# Designing a nanobody against a Nudix hydrolase domain-containing protein from Bacillaceae

Target sequence: MAFYKLLGLSDTNIDRQIKIREAVRAIIIQDDLILLLQTITGGYKFPGGGVEEGETCTEALIREVAEETGYTSCRVKEKAGEVVERRIDEYDDRFIFQMNSHFYICELNDFALAAQQLDTYEAELGFIPKWVAIDEAIEENKKAIGKIKNHTWLKRENFVLEELKVMLINH

Starting nanobody, numbered sequentially along the chain: EVQLQASGGGLVQAGGSLRLSCAASRSITYADVAGWYRQAPGKQRELVASITDDDYTRYPDSVKGRFAISRDNAENTVYLQMNSLKPEDTAVYYCNTHSEDGRSFWGQGTQVTVSS

All structures here, and all gains, losses and ties, come from computation rather than measurement.

## Round 1: S50R, G102Y and R103D

Problem: What happens when the nanobody takes S50R in CDR2, with G102Y and R103D in CDR3?

Solution: Predicted affinity falls sharply, and the starting design remains the incumbent. Originally, S50 rests against target E124, G102 grazes target R21, and R103 forms salt bridges with target D89 and E90. The variant cannot be placed reliably, so its contacts are unknown. Crowding or charge repulsion could be responsible, but no replacement can be singled out.

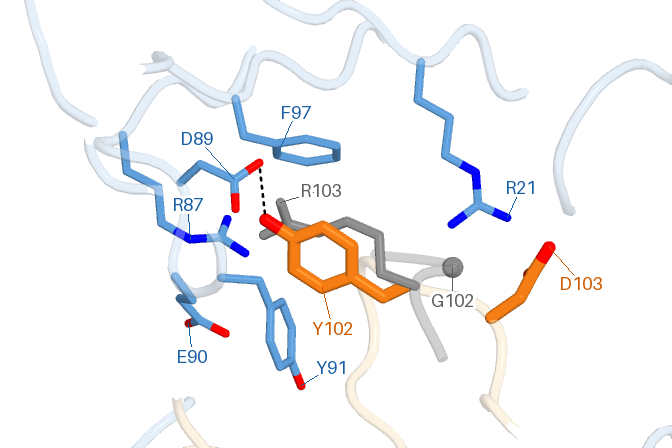
Binder R103D and G102Y are shown with target R21, R87, D89, E90, Y91 and F97, with old side chains gray, new ones orange and target residues blue. These views use one predicted model apiece and draw its polar contacts as dashes; only those that persist from model to model count as bonds in the text.

## Round 2: Y56I

Problem: How does the design fare with isoleucine in place of tyrosine in CDR2?

Solution: Y56I is a predicted gain and gives the new incumbent. The tyrosine lies against target I40, while the isoleucine reaches both I40 and T41. Binder V33 also picks up target L125. A compact, branched hydrophobic side chain seems to fit this patch better than a broad ring.

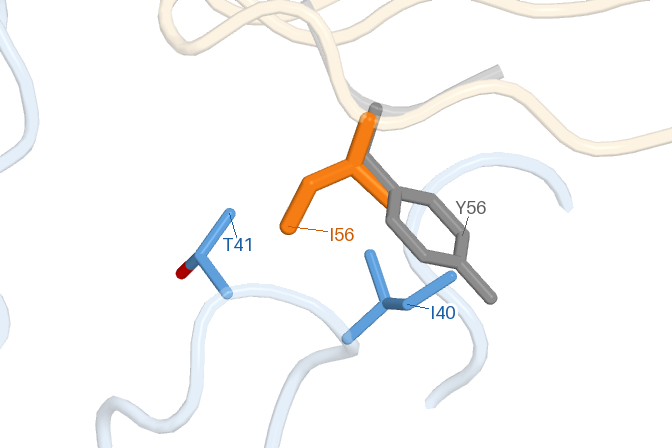
Binder Y56I is shown with target I40 and T41.

## Round 3: D101F

Problem: What follows from exchanging this CDR3 aspartate for phenylalanine?

Solution: The replacement is predicted to be harmful, and the incumbent stays. D101 has a salt bridge with target R87 and a backbone hydrogen bond to target R21. Phenylalanine loses both, although it keeps contact with target F97 and M99 and lies against E85 and R87. In this setting, the ring apparently does not repay the lost polar bonds.

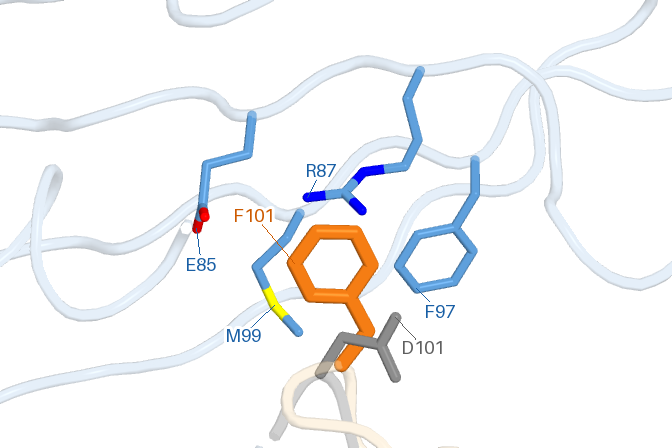
Binder D101F is shown with target E85, R87, F97 and M99.

## Round 4: D32N, H98I and D101F

Problem: What if D101F is combined with D32N in CDR1 and H98I in CDR3?

Solution: The result is a large predicted loss, so none is kept. N32 hydrogen-bonds to target Y121, which D32 only skims, and I98 covers target T120 and Y121 as the histidine does. F101 again gives up the salt bridge to target R87, and binder A31 loses its backbone bond to target N150. The loss exceeds that of D101F alone, which suggests a cost from D32N, H98I or both, though the contacts do not settle which.

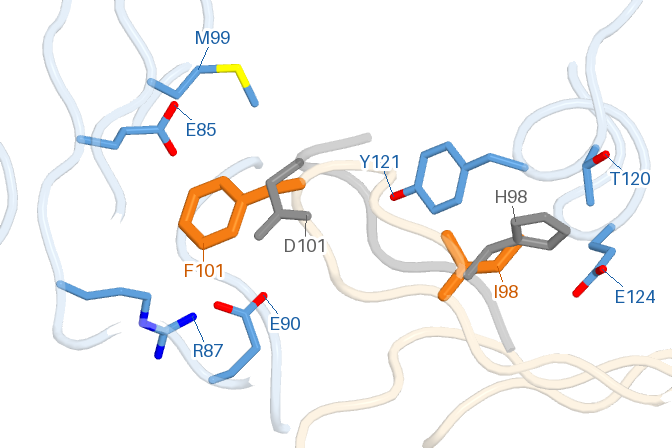
Binder D101F and H98I are shown with target E85, R87, E90, M99, T120, Y121 and E124.

## Round 5: Y30E

Problem: Does an acid in place of this CDR1 tyrosine make a difference?

Solution: Predicted affinity holds steady, and the incumbent keeps Y30. Both side chains lean on target E90 and Y91. The ring therefore appears dispensable, and a negative charge is tolerated even beside the target's glutamate.

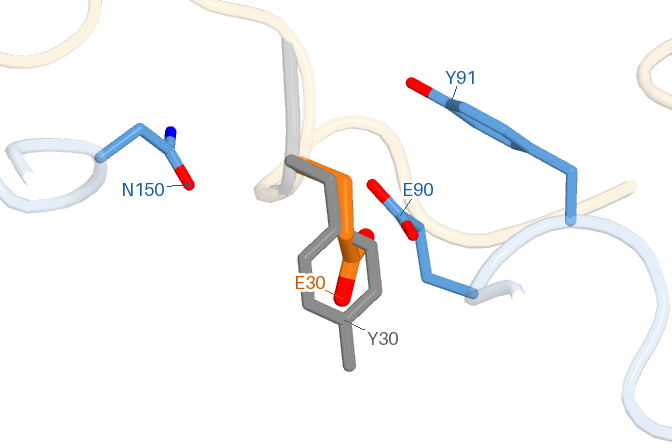
Binder Y30E is shown with target E90, Y91 and N150.

## Round 6: G35H, D54K and R58A

Problem: How does G35H in CDR1 fare together with D54K and R58A in CDR2?

Solution: The combination is predicted to be very harmful and is dropped. In the incumbent, G35 sits at the edge of target E124, D54 touches target I148, and R58 hydrogen-bonds to the backbone of target A123 and E124. No dependable arrangement emerges for the variant. Histidine may lack room, or lysine may be repelled by target K147 and K149, but these are untested guesses.

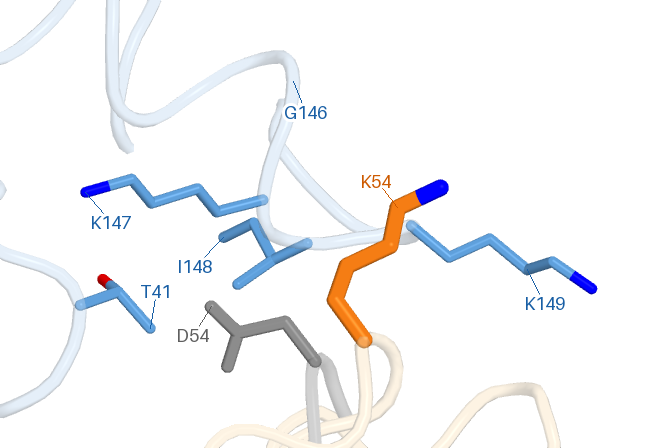
Binder D54K is shown with target T41, G146, K147, I148 and K149.

## Round 7: D54G

Problem: What comes of removing the side chain at this CDR2 position?

Solution: Predicted affinity rises, and D54G joins Y56I in the incumbent. Where the aspartate touches target I148, glycine only brushes K147 and I148. Neighboring binder D53 now settles against target N150, although binder A31 and R58 each lose a hydrogen bond. The contacts do not clearly explain the gain. Glycine's flexible backbone may let the loop sit more comfortably.

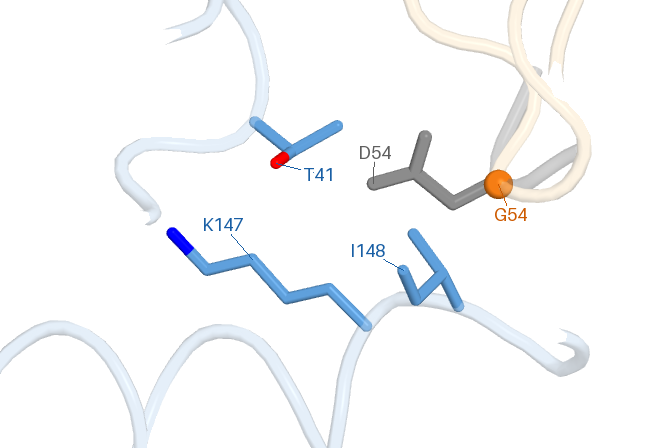
Binder D54G is shown with target T41, K147 and I148.

## Round 8: D32L, R58N and D101F

Problem: What is the effect of D32L in CDR1, R58N in CDR2 and D101F in CDR3 together?

Solution: The set is predicted to be helpful, and all three enter the incumbent. L32 nestles among target Y121, L125, N150 and W153, a largely hydrophobic patch that D32 hardly reaches. N58 keeps contact with target I40 but gives up the arginine's bond to the backbone of target A123. F101 lies against target E85, R87 and F97, without the aspartate's polar bonds.

Leucine filling that patch is a plausible source of the gain, but no variant isolates it. D101F alone is a predicted loss on an earlier incumbent, so it may be either helped or simply outweighed by the other changes.

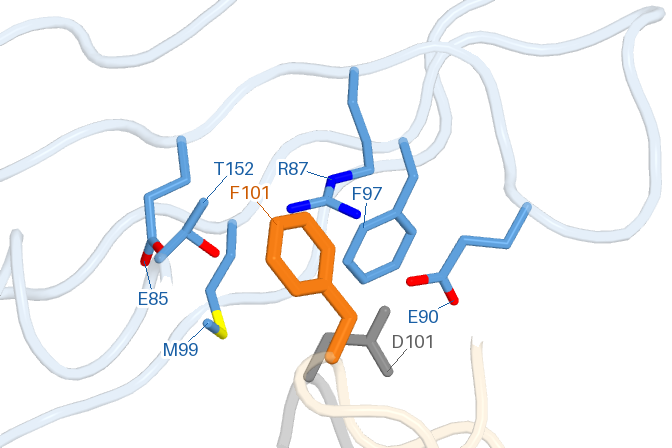
Binder D101F is shown with target E85, R87, E90, F97, M99 and T152.

## Round 9: R103L

Problem: What happens when this CDR3 arginine becomes leucine?

Solution: R103L is predicted to be harmless, with no gain to displace the incumbent. Leucine loses the salt bridge to target D89, but it also removes a positive charge near target K19 and preserves contact with target Y91. The two electrostatic changes may roughly cancel.

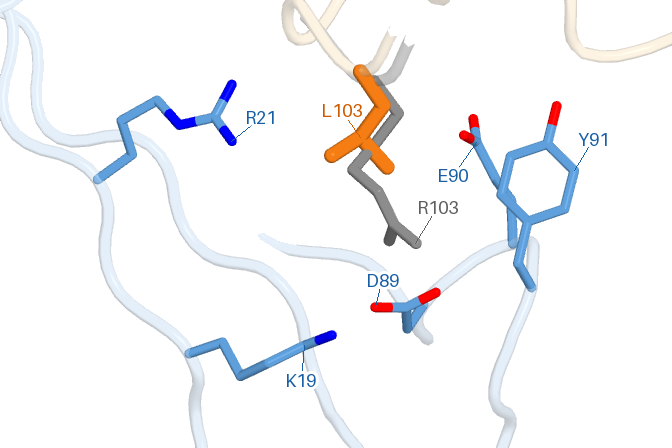
Binder R103L is shown with target K19, R21, D89, E90 and Y91.

## Round 10: S50Y, D53E and F101I

Problem: How does the nanobody respond to S50Y and D53E in CDR2, plus F101I in CDR3?

Solution: A steep predicted loss leaves the incumbent in place. Before the replacements, S50 hydrogen-bonds to the backbone of target E124, D53 bonds to target K149 and N150, and F101 contacts target E85, R87 and F97. The variant's position on the target is too uncertain to interpret. Larger side chains at 50 and 53 might disrupt closely spaced bonds, though F101I could also contribute.

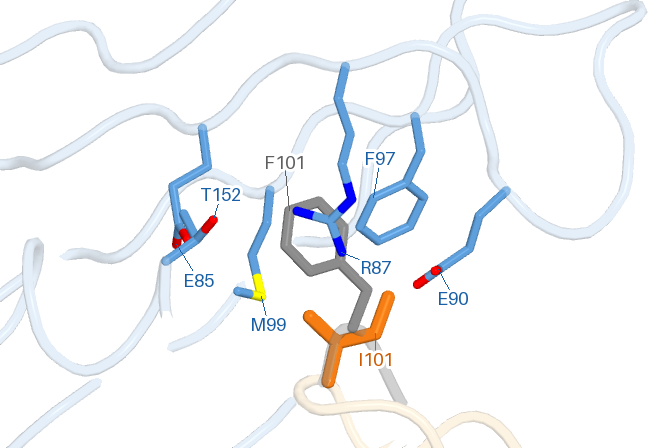
Binder F101I is shown with target E85, R87, E90, F97, M99 and T152.

## Round 11: S99V

Problem: Does valine in place of serine matter at this point in CDR3?

Solution: The predicted effect is neutral, so S99 stays. Serine makes only glancing contact with target E90, Y91 and Y121, and valine only with Y91. Elsewhere, binder V33 gains target Y121 while binder L32 loses target W153. Position 99 seems to contribute little directly in this incumbent.

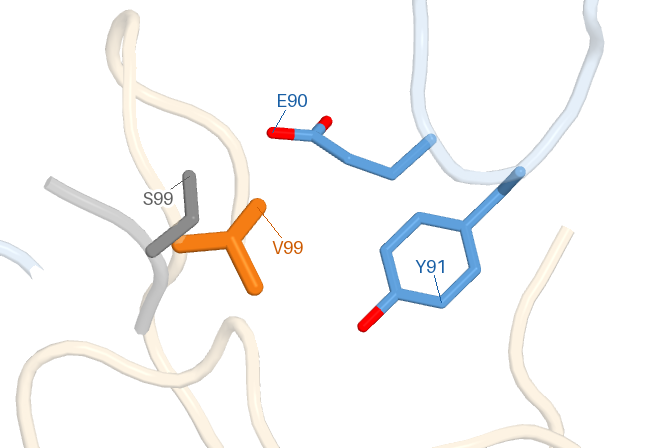
Binder S99V is shown with target E90 and Y91.

## Round 12: Y30K

Problem: What does a positive charge do at CDR1 position 30?

Solution: Predicted affinity is essentially unchanged, and the incumbent stands. Tyrosine rests on target E90 and Y91, whereas lysine just skirts these and N150, forming no salt bridge. Since glutamate also ties in round 5, this position appears to care little about charge.

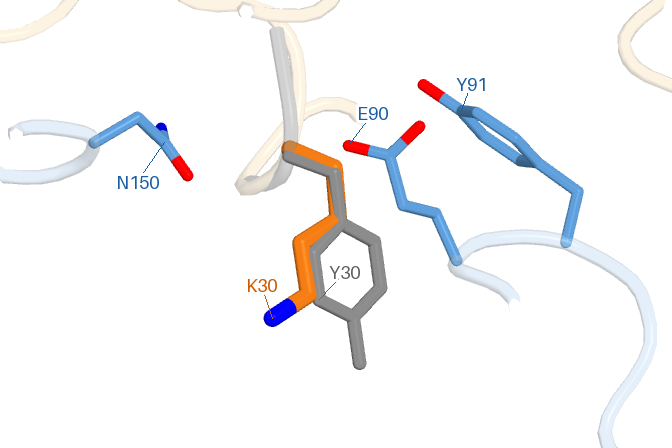
Binder Y30K is shown with target E90, Y91 and N150.

## Round 13: N96S, H98W and E100P

Problem: What results from making N96S, H98W and E100P together in CDR3?

Solution: Predicted affinity drops a long way, and the set is discarded. S96 retains the asparagine's hydrogen bond to target E124. W98 still covers target T120 and Y121 but trades the histidine's bonds to them for one to E124. E100 has a salt bridge to target R87 and hydrogen bonds to target T152 and W153, while P100 keeps only a contact with target N150. Losing that network is a likely cause, although the replacements are not tested separately.

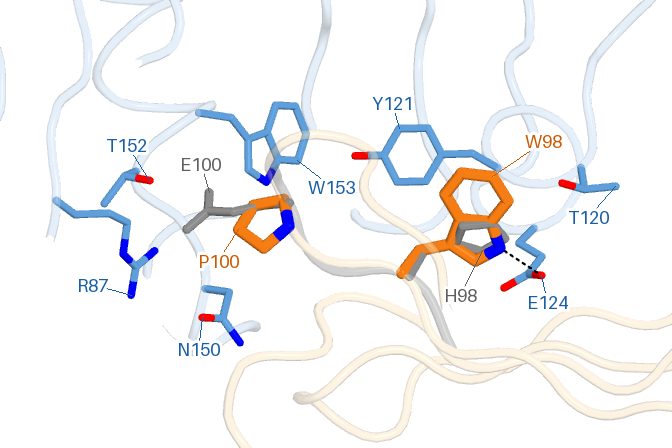
Binder E100P and H98W are shown with target R87, T120, Y121, E124, N150, T152 and W153.

## Round 14: N58Y

Problem: How does an aromatic ring fare at CDR2 position 58?

Solution: It brings neither a predicted gain nor a loss, and N58 is retained. Asparagine and tyrosine both touch target I40. The larger side chain finds no new partner, which probably explains the tie.

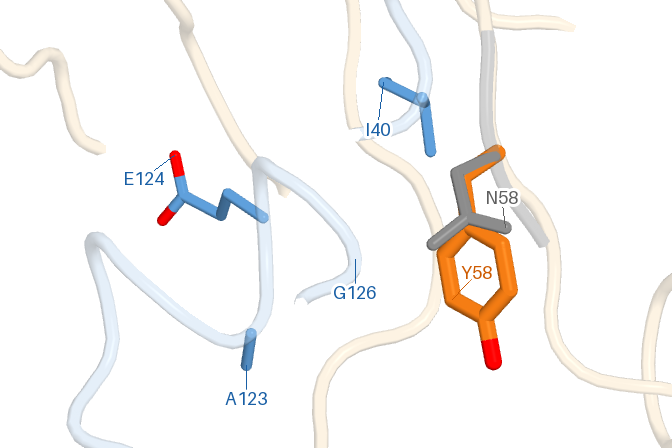
Binder N58Y is shown with target I40, A123, E124 and G126.

## Round 15: D53I

Problem: What happens when isoleucine replaces this CDR2 aspartate?

Solution: D53I is predicted to be severely harmful and is not adopted. D53 hydrogen-bonds to the backbone of target K149 and N150 and to the N150 side chain. Isoleucine touches target I148 and H151 but makes none of those bonds, and binder T29 also loses its backbone bond to N150. This target loop appears to need a hydrogen-bonding partner, for which hydrophobic contact is a poor substitute.

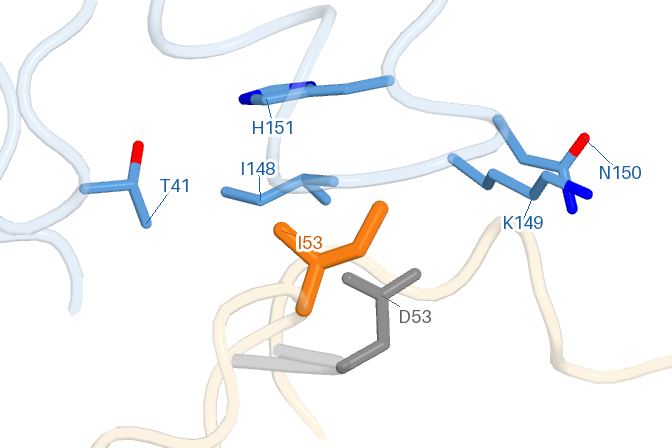
Binder D53I is shown with target T41, I148, K149, N150 and H151.

## The final design

The best design is the incumbent from round 8, carrying D32L, D54G, Y56I, R58N and D101F. It shows a large predicted gain over the start, and its interface is modelled with confidence.

Final sequence: EVQLQASGGGLVQAGGSLRLSCAASRSITYALVAGWYRQAPGKQRELVASITDGDITNYPDSVKGRFAISRDNAENTVYLQMNSLKPEDTAVYYCNTHSEFGRSFWGQGTQVTVSS

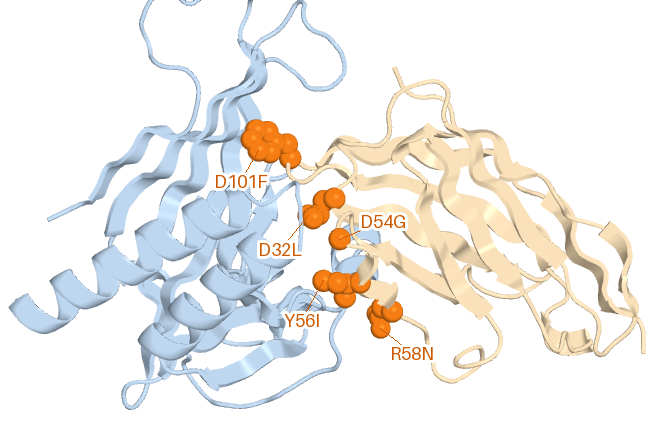
The whole final complex is shown with the target pale blue, the binder pale orange and the side chains that differ from the start as orange spheres.

## What this target wants from a binder

The predictions favor a short hydrogen-bond acceptor, D53, against the target's K149–N150 loop. Nearby, they favor glycine at binder position 54 and a branched hydrophobic side chain at 56, against target I40 and T41. These preferences each rest on a single replacement.

With less direct support, they favor leucine at binder position 32 beside target Y121, L125 and W153. They also favor keeping the polar contacts of binder E100 with target R87, T152 and W153, and of binder H98 with target T120 and Y121. Target E124 is hydrogen-bonded by binder G35, Y37, S50 and N96, while target Y91 is surrounded by binder V2, R26, Y30, R103 and F105. Binder positions 30, 58, 99 and 103 tolerate the single replacements tried.

The predictions argue against trading the hydrogen bonds of D53 for hydrophobic bulk, and against D101F on its own. Large side chains at binder positions 35 and 50, aspartate at 103 and proline at 100 also call for caution, although each appears only within a combination predicted to be harmful.